Designing a minibinder against a DUF2857 domain

An arginine on a helix, with a second arginine next to it, marks this site on a DUF2857 domain-containing protein from Gammaproteobacteria. All structures and binding outcomes here were computed, and none came from an assay.

Target sequence: MNYQTEFALHTLMYVSRMAAEGDFDTPHQLGLRNDQIEKILALSTQEIHEMAMTTKARYMRILFDADALDTAMMVCGRRIRQRELIIQLLTAGASLPVMRTLFGLTSADTASYRKYLNLPKADGRPFIPSEAEQVKIWELWKATDQEPIGIAERLLHVHRETQIKISAIWPLIQTWFASDLDGRC

Starting binder: MRVRIIYGDGTSVEVEMSREELERLAELVAEAVRAAGGRMEPYELNNAIDEALLEVARERRRRRQR

A model of the two together, with the target as the first chain:
Amino acid sequence: MNYQTEFALHTLMYVSRMAAEGDFDTPHQLGLRNDQIEKILALSTQEIHEMAMTTKARYMRILFDADALDTAMMVCGRRIRQRELIIQLLTAGASLPVMRTLFGLTSADTASYRKYLNLPKADGRPFIPSEAEQVKIWELWKATDQEPIGIAERLLHVHRETQIKISAIWPLIQTWFASDLDGRC
Amino acid sequence: MRVRIIYGDGTSVEVEMSREELERLAELVAEAVRAAGGRMEPYELNNAIDEALLEVARERRRRRQR
Repeated sequence: MNYQTEFALHTLMYVSRMAAEGDFDTPHQLGLRNDQIEKILALSTQEIHEMAMTTKARYMRILFDADALDTAMMVCGRRIRQRELIIQLLTAGASLPVMRTLFGLTSADTASYRKYLNLPKADGRPFIPSEAEQVKIWELWKATDQEPIGIAERLLHVHRETQIKISAIWPLIQTWFASDLDGRC
Repeated sequence: MRVRIIYGDGTSVEVEMSREELERLAELVAEAVRAAGGRMEPYELNNAIDEALLEVARERRRRRQR
């Protein structure tokens, strides 16, 4: 079976299943009319197999949306990078608030990552850096304002330079960021 | 033209867009923000921008096929 007939077989089975579940919208998006969907739903598995094989599936064509695919590939790359940053932040002592705000992680998600990374459970250890430490955090944070990097990378930079846990850095940044509110649009 | 889209977390991408497409993108993101109550967390805004970019790309193909 060549690629075209293999795709046709799977697509016809998919259409039959969707229609059987009451979803006619998805088959319409594939270019099928209601009468065609009903006929496909009525086919046996053997009959669907015959349709895929008989005409070399010349009745269907698979096309990618090239611009949407480029965009999807970009989004995928960002999500892979995001996973890397999640790992680095947790290793640097990030707690749930920063992980939820930046990545939308639940408490369960964060615990799962910690277990996978063999990290200790986050404890309730509120820590307020000294005034001198806060000045240093601000200076390091401001030094990255012009760099084309995101909040997570900037936090990691401050952590590496001060050895202060992300959980102690993030509330200060949030306070400063909320006061400024100029990062939109 | 070439535009730089800044995400809610401060990261960015550079994309080629017409002025009409950029206006459409802004419209989609603004609608998403309004639907969320006027404020979004960085990850919510990131998702909204991704979805808007995908929709603009899909709309571009529809216009080419008119």

That arginine, target Arg78, was modelled touching Tyr7 on the binder's first strand and forming a salt bridge with Asp50 on its second helix. Below, residues numbered up to 64 are the binder's, and higher numbers are the target's. Each mutant was built on the running best and compared with it.

1. p.Pro42Glu/p.Tyr43Ile/p.Leu54Asn was predicted to be very harmful. Pro42 had rested against target Thr101, Tyr43 against Phe103 and Gly104, and Leu54 against Thr71 and Ala72. Losing the aromatic ring may have mattered, but the mutant could not be placed reliably, and no substitution could be singled out.

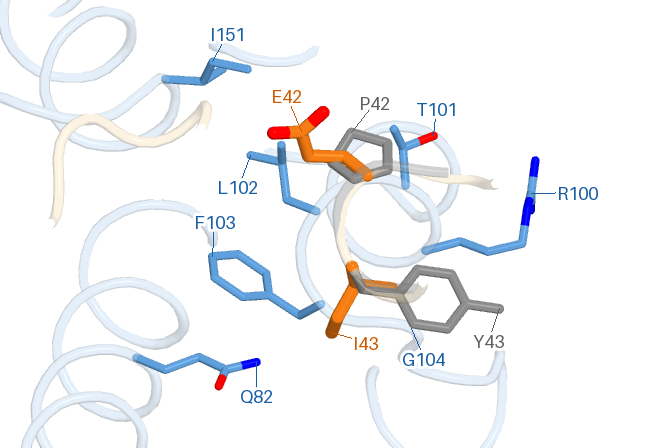
p.Tyr43Ile/p.Pro42Glu laid onto the earlier pose near Thr101, Phe103 and Gly104, with old side chains gray, new ones orange and target residues blue. Here and below, any dashes link polar atoms that lie close in one sampled model; the text follows the consensus of the predictions, so the two can differ.

2. p.Val13Thr/p.Pro42Ala/p.Leu54Arg was predicted to be harmless but no better. Thr13 kept valine's contact with target Met74, Ala42 met Leu102 in place of Thr101, and Arg54 sat near the like-charged Arg79. As the binder shifted, its backbone hydrogen bond to Ile151 passed from Asp9 to Gly8, and Ile6 reached Pro148 and Ile149, perhaps offsetting the repulsion.

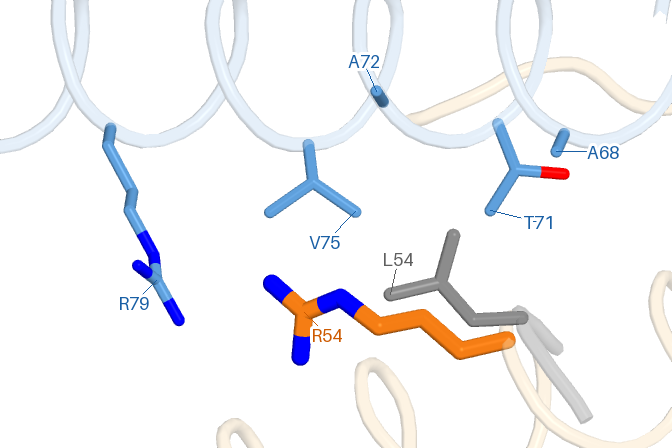
p.Leu54Arg with target Thr71, Ala72 and Arg79.

3. p.Glu41Gly/p.Asn46Asp outperformed the start by a wide margin in silico and became the running best. Loop residue 41 went from grazing target Thr101 to grazing Leu102 too, while helical residue 46 added a faint Gln82 contact to one with Arg78. The binder also shifted: Asp9 gained a salt bridge to Arg78 and moved its backbone bond from Ile151 to Gly150, and Tyr43 reached Gln82. Glycine's flexibility may have allowed this reseating.

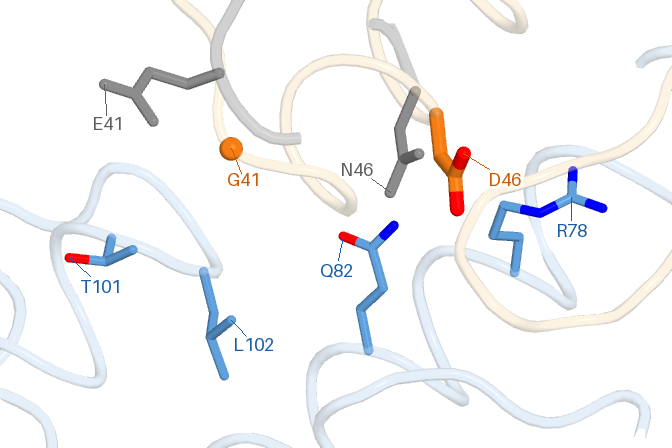
p.Asn46Asp/p.Glu41Gly with target Arg78, Gln82, Thr101 and Leu102.

4. p.Leu54Thr/p.Arg64Asn was expected to make little difference. Leucine had covered target Thr71, Ala72 and Val75, whereas the shorter threonine only brushed Thr71. Position 64 lost its faint contact with Asp67, and Arg60 its salt bridge there. This end of the binder helix seemed forgiving.

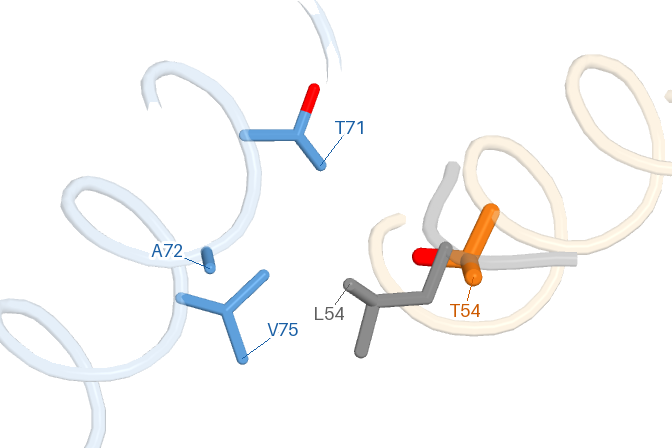
p.Leu54Thr with target Thr71, Ala72 and Val75.

5. p.Thr11Tyr/p.Asp46Trp/p.Arg64His underperformed badly in silico. On the second strand, Thr11's hydrogen bond to target Arg78 gave way to tyrosine packing. Trp46 made only glancing contacts with Arg78 and Gly150, His64 made no lasting ones, and Asp9 lost its backbone bond to Gly150. Two large rings may have disturbed the polar groups around Arg78.

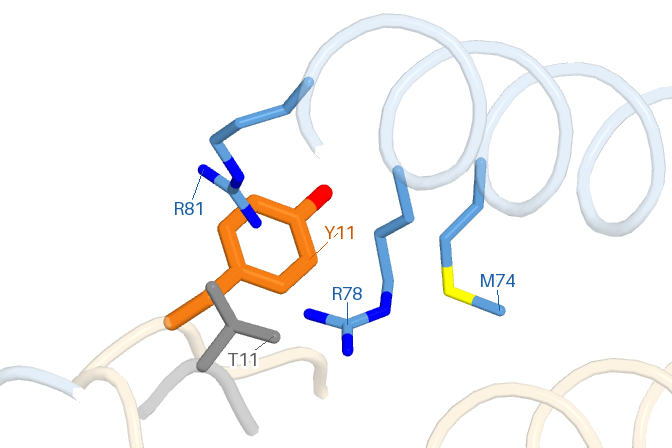
p.Thr11Tyr with target Met74, Arg78 and Arg81.

6. p.Asp50Met/p.Arg64His was expected to hurt severely. Methionine still lay against target Val75 and Arg78 but could not form aspartate's salt bridge. His64 lost the faint Asp67 contact, as Asn64 had without penalty, so the missing charge at 50 was the likelier cause.

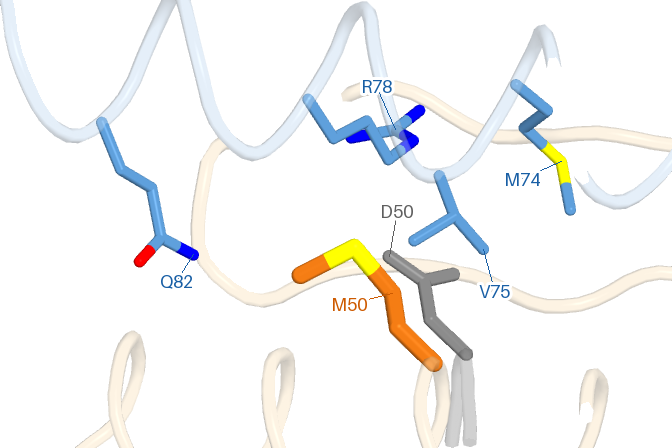
p.Asp50Met with target Val75 and Arg78.

7. p.Gly41Glu/p.Asp46Asn/p.Asn47Glu was predicted to be strongly harmful. Two substitutions restored starting residues, and the binder slid back toward its original contacts, losing the Asp9 and Thr11 bonds to target Arg78. Glu47 also gave up asparagine's hydrogen bond to Gln82, so the reversions could not be blamed alone.

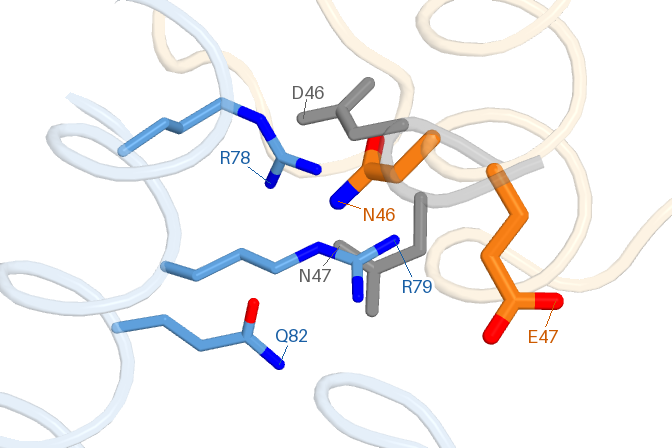
p.Asn47Glu/p.Asp46Asn with target Arg78, Arg79 and Gln82.

8. p.Tyr7Phe/p.Leu54Met performed on a par with the running best in silico. Phe7 stayed against target Arg78 and added Met74, suggesting that the ring did not need its hydroxyl. Met54 kept only Val75 from leucine's patch.

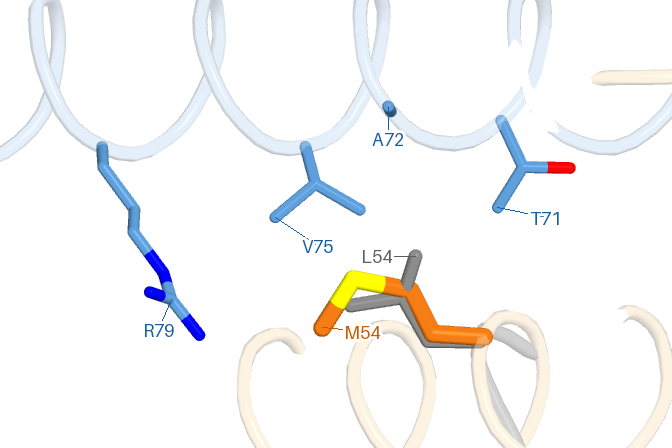
p.Leu54Met with target Thr71, Ala72 and Val75.

9. p.Asp46Asn/p.Glu51Asp/p.Glu55Gln was expected to help and became the running best, with Gly41 retained. Asn46 only grazed target Arg78, the shorter Asp51 preserved the salt bridge to Arg79, and neither residue at 55 held a contact. Asp9 returned its backbone bond to Ile151 and left Arg78 for a spot near the like-charged Glu153, while Thr11 also let go of Arg78. These contacts did not explain the gain. However, Asp46 proved dispensable here, hinting that Gly41 had driven the earlier improvement.

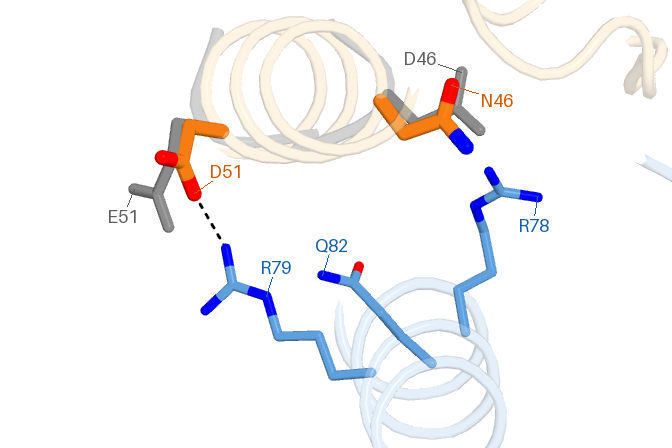
p.Glu51Asp/p.Asp46Asn with target Arg78, Arg79 and Gln82.

10. p.Tyr7Trp/p.Asp50Phe fell far below the running best in silico. Both original residues had engaged target Arg78, and no trustworthy pose emerged for their replacements. Added bulk and the loss of the acidic partner were both plausible causes.

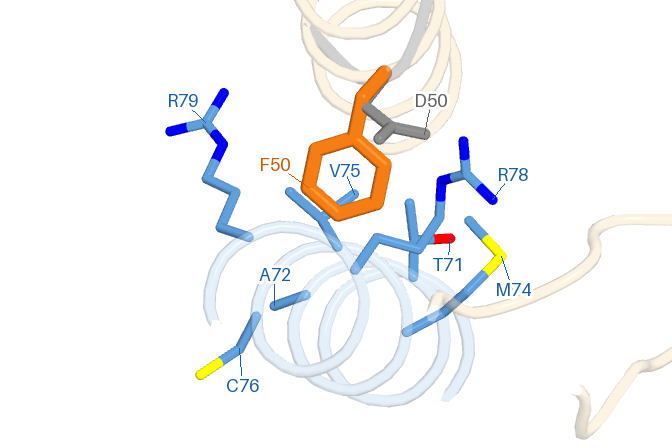
p.Asp50Phe laid onto the earlier pose near target Val75, Arg78 and Arg79.

11. p.Leu54Asp/p.Arg60Tyr was predicted to be harmful. Asp54 withdrew from target Ala72 and Val75 and scarcely reached Thr71. Tyr60 lost arginine's salt bridge to Asp67, and Arg64's bridge went too. Mutant 4 had tolerated similar losses, so placing an acid over this largely nonpolar patch may have been the additional cost.

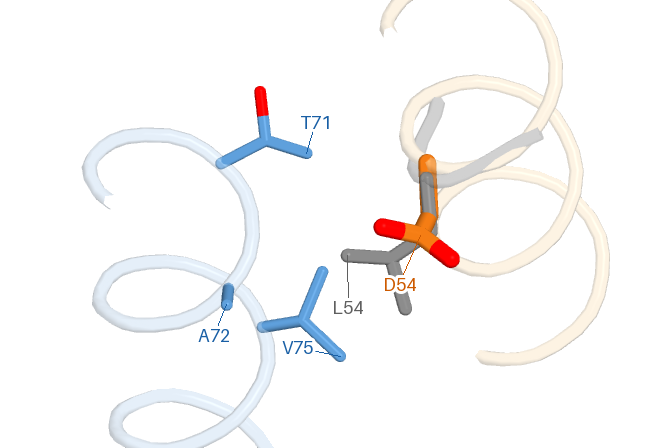
p.Leu54Asp with target Thr71, Ala72 and Val75.

12. p.Asp50Tyr/p.Ala57Asp/p.Arg64Glu underperformed in silico. Tyr50 spread over target Val75, Arg78 and Arg79, replacing the Arg78 salt bridge with a hydrogen bond. Asp57 kept alanine's Ala68 contact and hydrogen-bonded to Thr71. Glu64 exchanged a bridge to Asp67 for a place near the like-charged Asp65, and Arg60's bridge disappeared. The new contacts apparently could not repay the lost charge pairs.

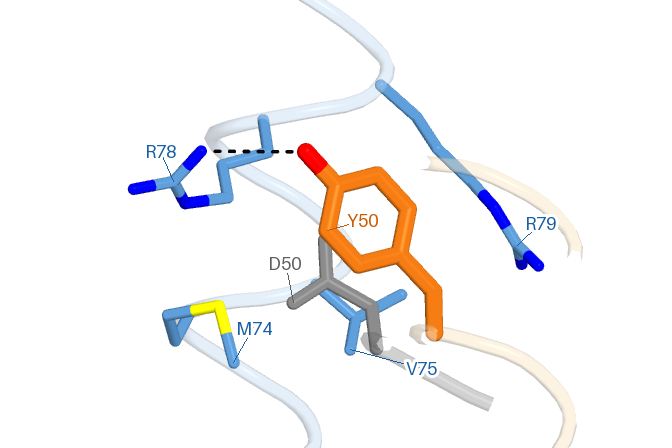
p.Asp50Tyr with target Val75, Arg78 and Arg79.

13. p.Leu54Phe/p.Gln55Glu was expected neither to help nor to hurt. Phe54 kept target Ala72 and traded Thr71 and Val75 for Ala68, so the patch accommodated a ring. Position 55 again held no contact, and restoring its glutamate suggested that Gln55 contributed little.

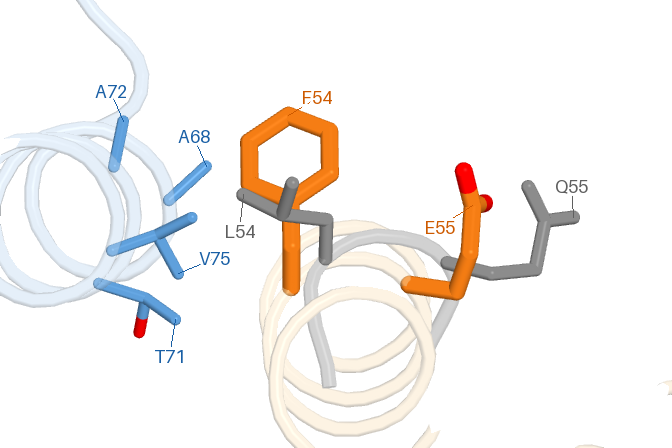
p.Leu54Phe/p.Gln55Glu with target Ala68, Thr71, Ala72 and Val75.

14. p.Asp9Met/p.Asn47Gln was predicted to be highly harmful. Asp9 had lain against target Gly150 and bonded to Ile151 through its backbone, while Asn47 had skimmed Arg79 and Gln82. The mutant had no dependable pose. Aspartate often stabilizes tight turns, so methionine may have distorted the loop, though Gln47 could also have been responsible.

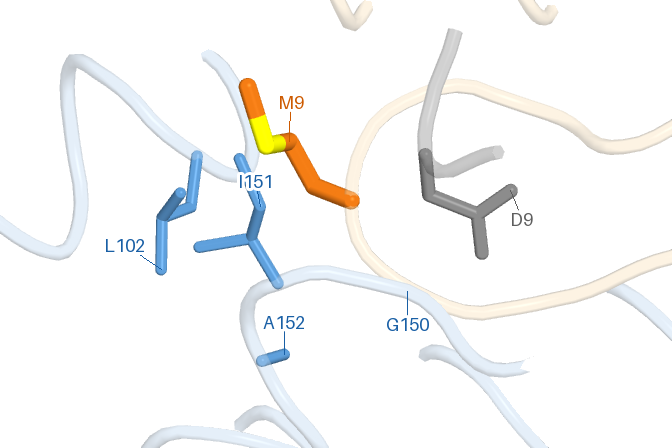
p.Asp9Met with target Gly150, Ile151 and Ala152.

15. p.Pro42Glu/p.Ala57Ser was predicted to be harmless, without any gain. Glu42 kept proline's contact with target Ile151 and replaced packing on Leu102 with a backbone hydrogen bond. Ser57 loosened the Ala68 contact, and Arg60 lost its salt bridge. Tolerance of Glu42 here cast suspicion on mutant 1's other substitutions, although the background differed.

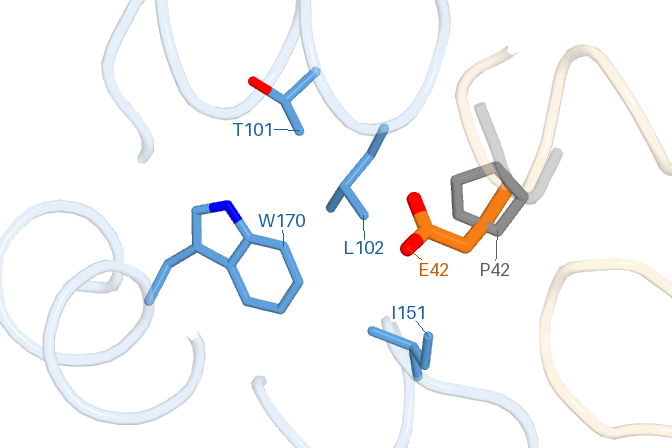
p.Pro42Glu with target Thr101, Leu102 and Ile151.

16. p.Gly8Arg/p.Ala57Asp/p.Arg64Gly was expected to hurt. Gly8 had grazed target Ile151, whereas Arg8 reached the target's tail, hydrogen-bonding to the Arg184 backbone and touching Cys185. Asp57 stayed on Ala68, and Gly64 lost the Asp67 bridge. Tyr43 gained contacts with Leu85 and Glu153, but Asp9 lost its hold on Gly150 and Ile151, possibly because the turn needed glycine.

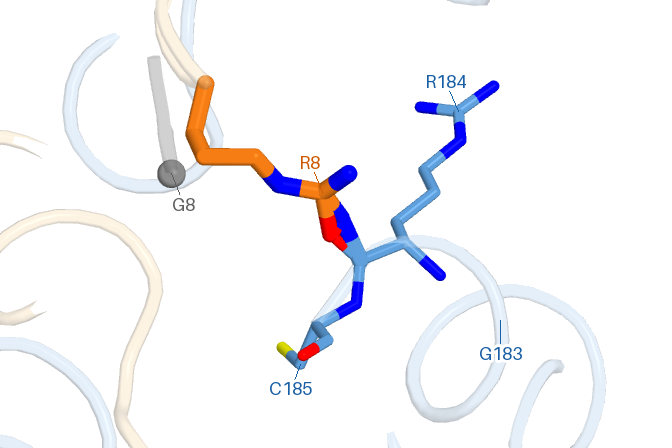
p.Gly8Arg with target Arg184 and Cys185.

The overall best was mutant 9, which carried p.Glu41Gly/p.Glu51Asp/p.Glu55Gln relative to the start and far outperformed it in silico, with a confidently modelled interface.

Final binder: MRVRIIYGDGTSVEVEMSREELERLAELVAEAVRAAGGRMGPYELNNAIDDALLQVARERRRRRQR

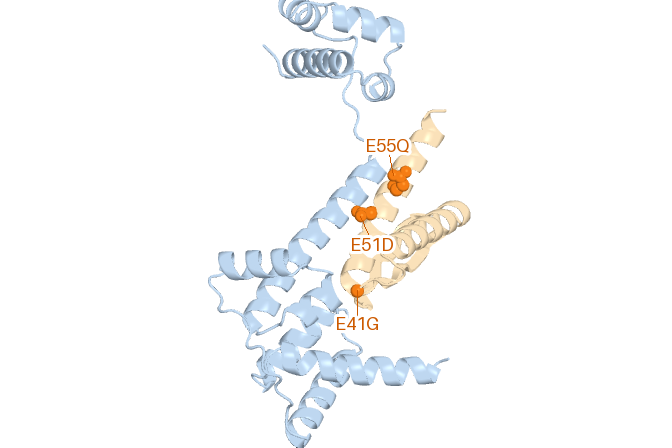
The final complex, with the target pale blue, the binder pale orange and side chains that differ from the start as orange spheres.

The predictions favored an acid at binder position 50 facing target Arg78, since every mutant replacing it fared worse, though none changed it alone. The best design also paired Asp51 with Arg79 and laid a ring on Arg78 from position 7, where tyrosine or phenylalanine served. The Gly8–Asp9 turn bonded to the Ile151 backbone, while Gly41 preceded a helix whose Tyr43 engaged Gln82, Leu102, Phe103 and Ala152. Positions 42 and 54 accepted varied side chains, and the arginine bridges to target Asp67 seemed secondary. On the evidence of these combined substitutions, the predictions argued against uncharged residues at 50, extra bulk around Arg78, long side chains in the turn, and acids at 54 or 57.